The surface covered by this nanobody combines one face of a helix, a stretch of strands and the loops that adjoin them. It belongs to a DUF2344 domain-containing protein from an unclassified Candidatus Omnitrophota bacterium, and it presents hydrophobic side chains, basic groups and accessible backbone. All structures here are predictions, and all changes in binding are computed from them, not measured.

Target sequence: MKLEVVFCKKGRLRYISHLDIVRLFQRAVRRSGVNVTLSQGFTPHYKIGFSNALKLGVESEGENSIFSIDGWIGQEEFKKRINEKLPEGVKIISCKKRF

Starting nanobody: QVQLVETGGGLVQTGGSLRLSCKASGRTSSVAVVGWFRQAPGKERDFVAKIVRSSGSTTYADSVKGRFTISRDNASNMVYLLMNNLKPEDTAVYYCAADPYYYIFDNDEEDFQYWGQGTQVTVSS

This is the structural model for those sequences.
Amino acid sequence: MKLEVVFCKKGRLRYISHLDIVRLFQRAVRRSGVNVTLSQGFTPHYKIGFSNALKLGVESEGENSIFSIDGWIGQEEFKKRINEKLPEGVKIISCKKRF
Amino acid sequence: QVQLVETGGGLVQTGGSLRLSCKASGRTSSVAVVGWFRQAPGKERDFVAKIVRSSGSTTYADSVKGRFTISRDNASNMVYLLMNNLKPEDTAVYYCAADPYYYIFDNDEEDFQYWGQGTQVTVSS
């Protein structure tokens, strides 16, 4: 299944690069135990897509992403488990299933 | 919904050049990434190049690095693939592809929702 995710970045974390934000999510997913789909290939990564490059130094209340999930998870459980592993300043604020 | 149309394919001799064009229409403001894939007869569809709409960041398959250049014109909703120093192994149908989300770490065809019909490129020896 796929989950469309809206997240924010605020505070000090507005000053880290797009790639570093992506790495934060990769680590949070790994630590959460949520079954996000792994990419194929030599160095697999969690399937997390982004609609725009995150701008350095800019706070945002609504950045769009998509997470591919192996199997099923509730939207509130997904949000809770990922948010518990994210640093202060980055937080998933909503998610919904994409069919 | 996004429609993609490729043009610019054709027959060229080894060492020659071609420029492919991909015109996007429909809900193009939602497109985050455009890429090119190619499929030679009897082979799987292979990644060639992609460009992120918002940043202009580009990624190339190793087999085409230094020879192919992907570029964009966001105002006209055009993406181009300039192919220089063409080789017979570049012979394939070339497909333009697009998606509302881009993935930094992978270049899988499953990451792209919208596809063009393809344009044939034939490189003679």

Residues are numbered sequentially along each chain, not by an antibody scheme. The binder makes most of its contacts through CDR3, which includes every position from 100 to 113 discussed here. Each mutant is built on and compared with the baseline, the best design so far.

The first mutant, S54T, alters a CDR2 serine that hydrogen-bonds to the backbone of the target's Ala53. The predicted effect is neutral. Threonine only grazes target Asn52 and Ala53, so the lost bond appears to contribute little. The baseline keeps serine.

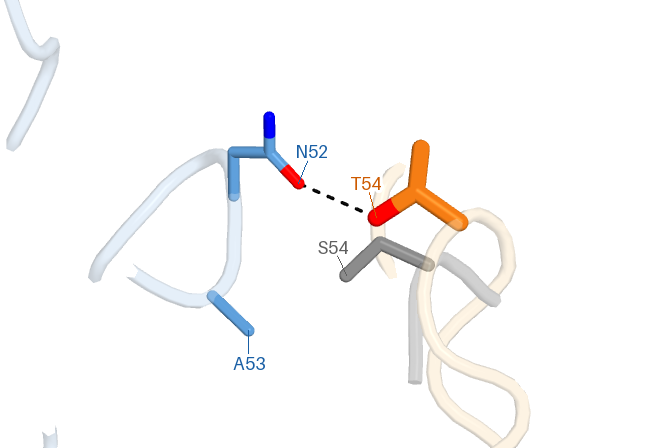
S54T beside Asn52 and Ala53, with the old side chain in gray, the new one in orange and target residues in blue. Each close-up shows one of several predicted models, with close polar atoms joined by dashes; the discussion ignores those that don't recur across predictions.

Y103N replaces a CDR3 ring that lies against the target's Lys47, Ile48 and Gly49. Predicted affinity is lower. Asparagine hydrogen-bonds to the Gly49 backbone, and binder Tyr101 picks up target Glu4 and Asn64, but these gains probably cannot repay the loss of broad packing. Tyrosine stays.

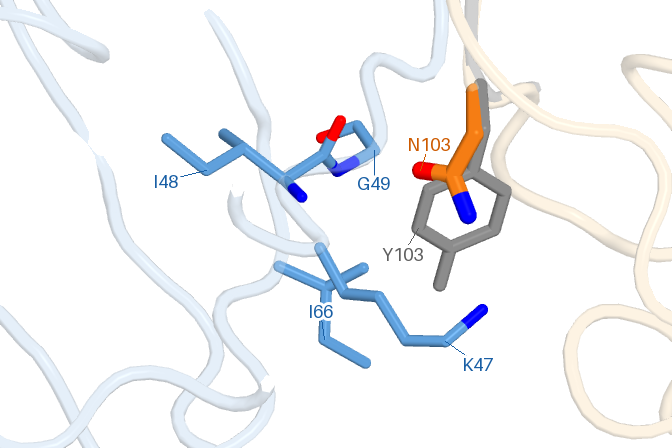
Y103N with target Lys47, Ile48 and Gly49.

Y102R/D111E changes two CDR3 residues. Tyr102 hydrogen-bonds to target His18, rests on His18, Phe50 and Asn52, and pairs its backbone with that of Phe50; Asp111 forms a salt bridge with target Lys47. The predicted effect is strongly negative, and the pair is dropped. No reliable binding geometry emerges. Exchanging a ring for a flexible cation is the more drastic change, but the two effects cannot be separated.

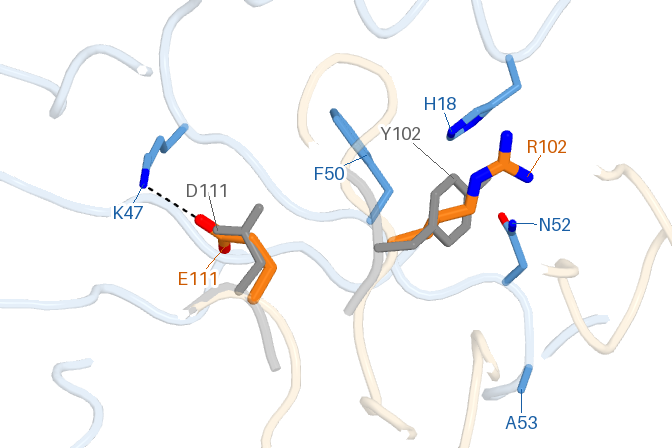
Y102R/D111E with target His18, Lys47, Phe50 and Asn52.

Binder Tyr101 spans the target's Gly49, Phe50, Ser51, Ser65 and Ile66. With Y101I, predicted affinity is lower. Isoleucine retains only Gly49 and Phe50, suggesting that a short, branched side chain cannot cover this patch as a flat ring does. The baseline is unchanged.

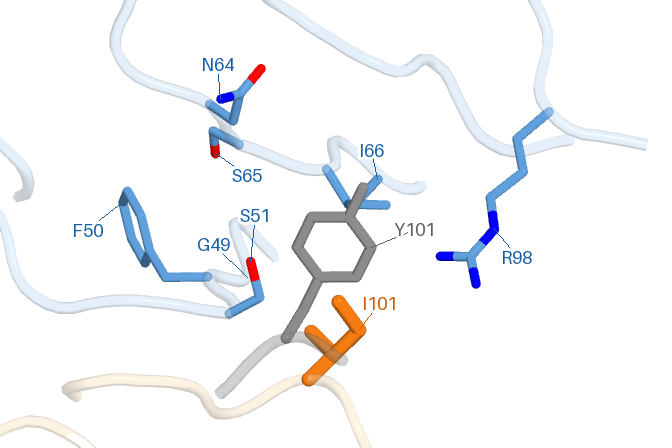
Y101I with target Gly49, Phe50, Ser51, Ser65 and Ile66.

Y103D puts an acid in place of the ring that covers target Lys47 through Gly49. Predicted affinity is much lower, and the mutant is set aside. Aspartate hydrogen-bonds to the Ile48 backbone but forms no salt bridge with Lys47, while binder Ser54 and Tyr102 also lose contacts. As with asparagine, lost packing is a likely cause, perhaps compounded by the cost of stripping water from a charge.

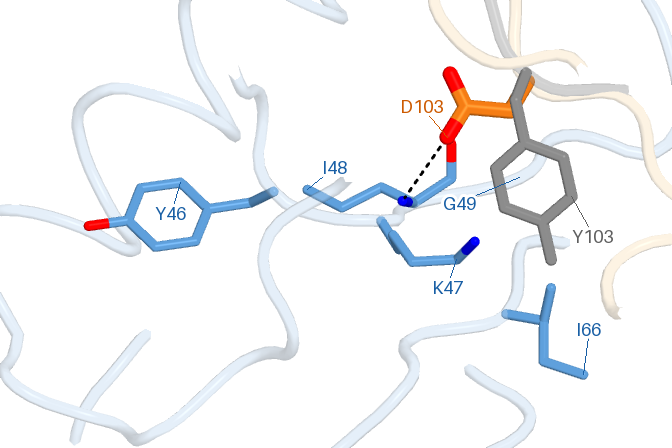
Y103D with target Lys47, Ile48 and Gly49.

Y101D makes the same exchange at the tyrosine lying across target Gly49 to Ser51, Ser65 and Ile66. Here the predicted effect is strongly negative. Aspartate forms a salt bridge with target Arg98 but packs only against Ile66. An ion pair seems a poor substitute for the area the ring covers, and Tyr101 remains.

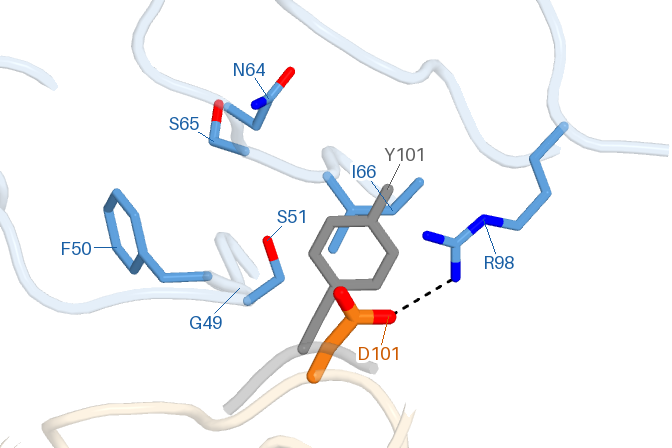
Y101D with target Phe50, Ile66 and Arg98.

Y101L offers that same patch, around target Phe50 and Ile66, a leucine instead of the tyrosine. Predicted affinity is far lower, so it is not adopted. The complex cannot be modelled with confidence, leaving no contacts to interpret, although hydrophobicity alone appears insufficient here.

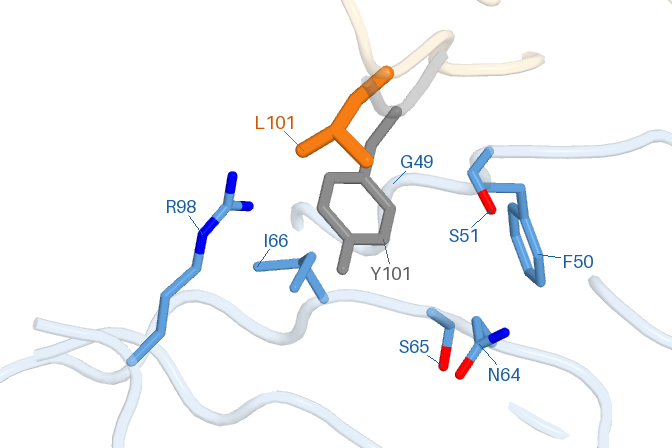
Y101L with target Gly49, Phe50, Ser51 and Ile66.

P100L/D106S replaces a proline that merely brushes target Phe50 and Ser51, and an aspartate that lies against target Ser39 and Lys47 and pairs with the lysine's charge. The predicted effect is positive, and this mutant becomes the baseline. Neither new residue makes much contact, but binder Asp108 now packs against target Gln40 and hydrogen-bonds to its backbone, while Tyr102 loses its packing on His18. The loop may settle more favorably, with Asp108 and Asp111 still serving Lys47. Neither replacement can be credited alone.

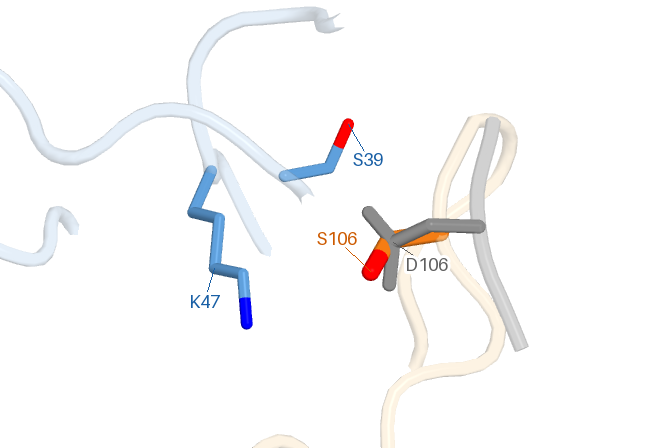
D106S with target Ser39 and Lys47.

Y101H/D111P alters both the ring over the target's Phe50 patch, which in this baseline also hydrogen-bonds to target Glu4, and an acidic partner of Lys47. Predicted affinity is much lower, and neither replacement is kept. The binder has no dependable modelled position. A smaller, more polar ring, a missing charge or proline's backbone constraint could each contribute.

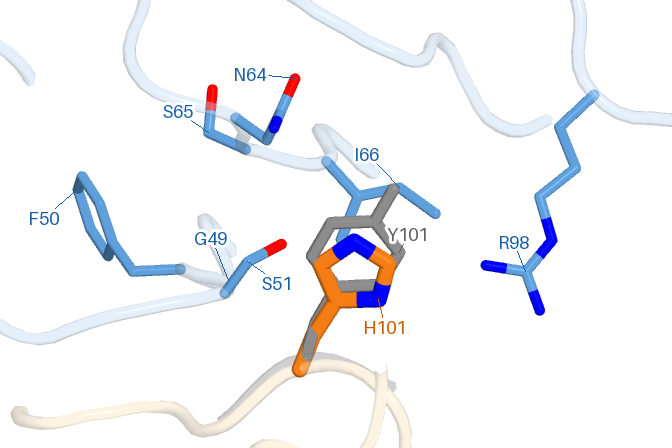
Y101H with target Gly49, Phe50, Ser51 and Ile66.

Q113N shortens a glutamine that hydrogen-bonds to the target's Arg98. Predicted affinity is essentially unchanged. Asparagine makes only glancing contact with target Lys2 and Arg98, which suggests that the bond is dispensable. Glutamine is retained.

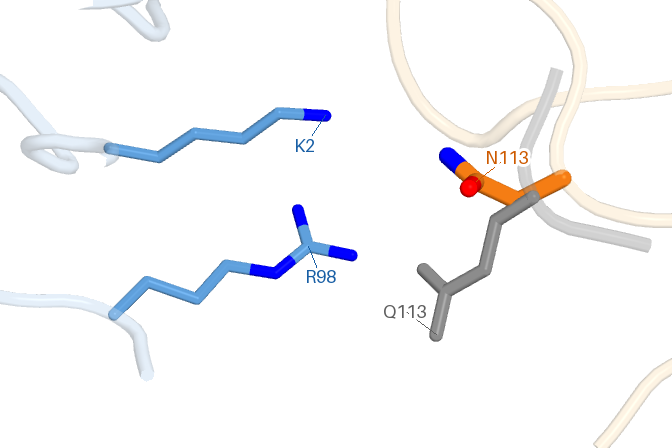
Q113N with target Lys2 and Arg98.

In S54Q/D108Y, the outgoing CDR2 serine touches target Asn52 and bonds to the Ala53 backbone, while the outgoing aspartate engages target Gln40 and Lys47. The predicted effect is negative, leaving the baseline as it is. Glutamine keeps only the Asn52 contact; tyrosine packs against Gln40 and bonds to the backbone of target Gly41, but cannot form a salt bridge. Since S54T gave up the Ala53 bond without evident cost, the lost charge is the likelier cause, though it is not tested alone.

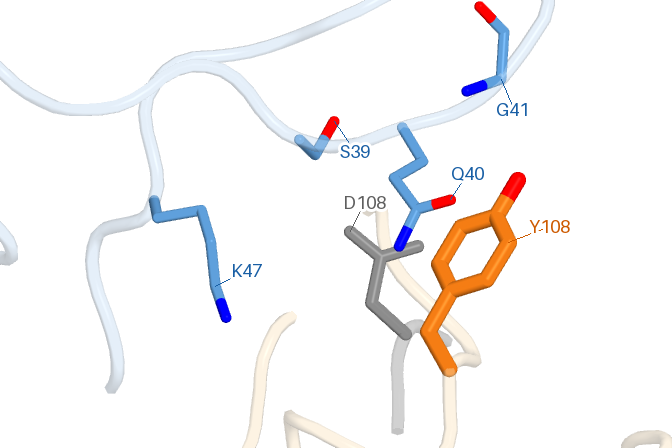
D108Y with target Ser39, Gln40, Gly41 and Lys47.

F105Y/D111M adds a hydroxyl to the ring resting on target Leu19, Val22, Gln26 and His45, and removes an acid paired with Lys47. Predicted affinity is lower, and the mutant is discarded. Tyrosine keeps the same neighbors and methionine packs against Lys47. Binder Glu110 takes up a salt bridge to the lysine, but Asp108 loses both Lys47 and Gln40. Disturbance of this polar network is a plausible cause, although the hydroxyl may also count.

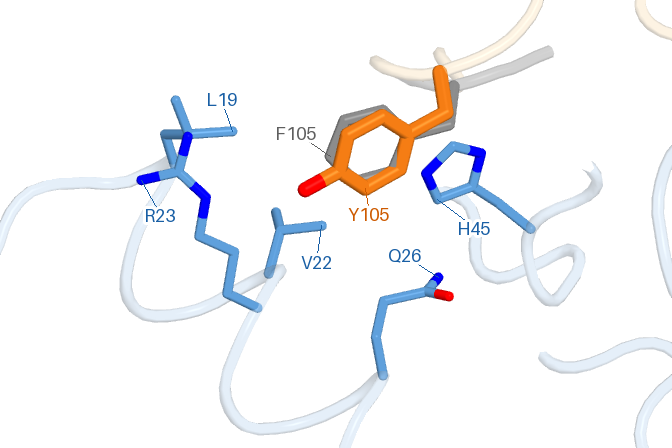
F105Y with target Leu19, Val22, Gln26 and His45.

S55G removes a CDR2 side chain that scarcely reaches target Ala53. The predicted effect is neutral, and the baseline stands. Glycine makes no persistent contact, while binder Ser54 gains a hydrogen bond to target Asn52 and packing against Ala53. This edge of the interface seems tolerant of small changes.

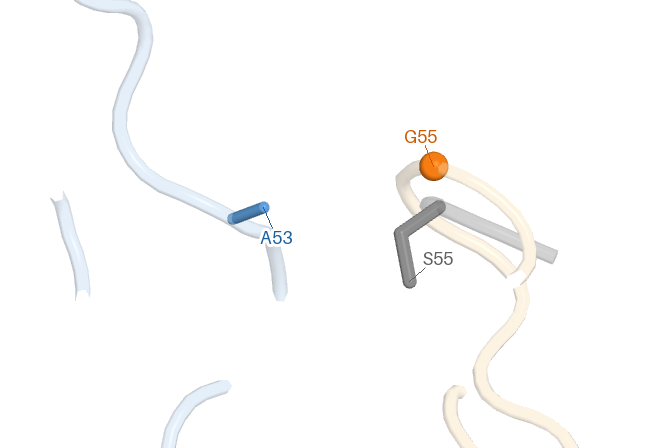
S55G with target Ala53.

I104D puts an acid in place of an isoleucine that, in the present baseline, packs against Leu19 on the target's helix. Predicted affinity is higher, and the replacement is carried forward. Aspartate keeps the Leu19 contact and adds a hydrogen bond to target His18. Unlike the aspartates tried at 101 and 103, it gains a polar partner while preserving the existing packing, which probably explains the difference.

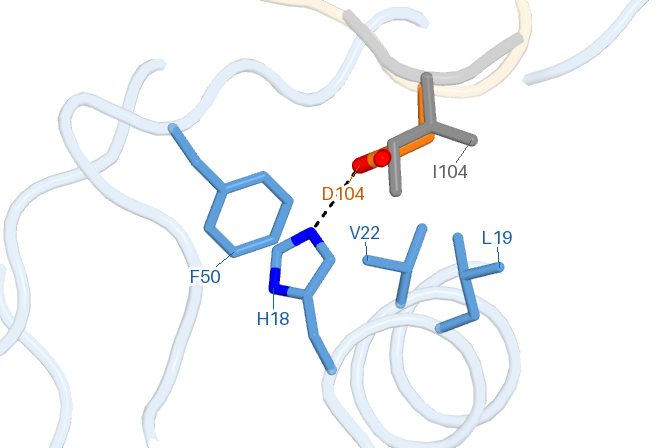
I104D with target His18, Leu19, Val22 and Phe50.

Y102F removes the hydroxyl from a tyrosine that now hydrogen-bonds to target His18 and the Ala53 backbone, packs against Phe50 and Asn52, and pairs with the Phe50 backbone. The predicted effect is positive, giving a new baseline. Phenylalanine preserves the backbone pairing and lies against His18 and the whole stretch from Phe50 to Ala53, although binder Tyr101 loses its bond to Glu4. Broader packing probably outweighs the lost bonds, especially as Asp104 already supplies His18 with a partner.

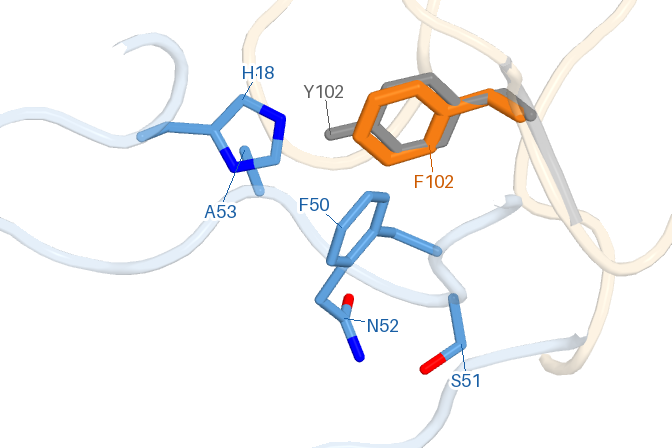
Y102F with target His18, Phe50, Ser51, Asn52 and Ala53.

Y101L is now made in this baseline, where the tyrosine still covers target Gly49 to Ser51, Ser65 and Ile66. Predicted affinity is lower, and tyrosine is kept. This time the contacts can be read: leucine holds most of the patch but misses Ser65. The penalty is smaller than before, perhaps because the surrounding loop is better anchored, yet the ring still seems the better fit.

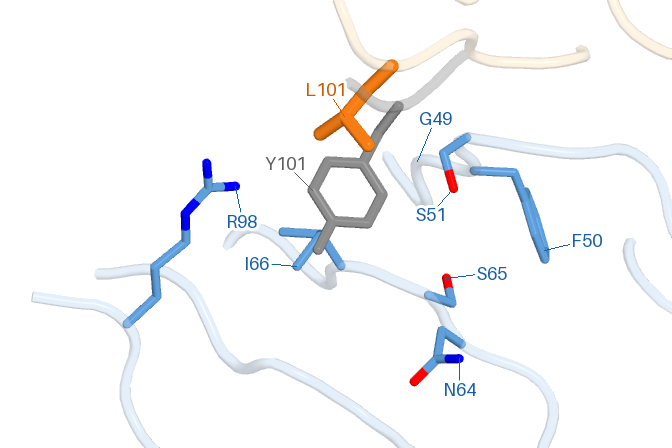
Y101L with target Gly49, Phe50, Ser51, Ser65 and Ile66.

The best design overall carries P100L/Y102F/I104D/D106S. Its predicted affinity is much higher than that of the starting nanobody, and its interface is modelled with confidence.

Final nanobody: QVQLVETGGGLVQTGGSLRLSCKASGRTSSVAVVGWFRQAPGKERDFVAKIVRSSGSTTYADSVKGRFTISRDNASNMVYLLMNNLKPEDTAVYYCAADLYFYDFSNDEEDFQYWGQGTQVTVSS

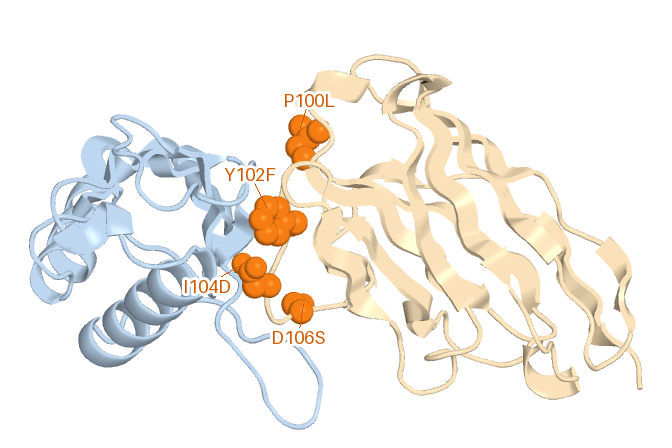
The final complex, with the target in pale blue, the binder in pale orange and side chains that differ from the start as orange spheres.

On this target, the predictions favor a run of aromatic CDR3 side chains laid along target residues 47 to 53. Tyrosine suits binder positions 101 and 103, and phenylalanine suits 102, whose backbone pairs with target Phe50. Against the helix, they favor aspartate at 104, within reach of His18. Phe105 covers Leu19, Val22, Gln26 and His45, though it was never varied alone. Acids at 108 and 111, paired with target Lys47, appear worth keeping, with the caveat that they too were changed only in double mutants. Leu100 and Ser106 are favored as a pair, while binder positions 54, 55 and 113 tolerate the small changes tried. The main thing to avoid is trading the rings at 101 or 103 for smaller aliphatic, polar or acidic side chains, which lowers predicted affinity even when a new hydrogen bond or salt bridge forms.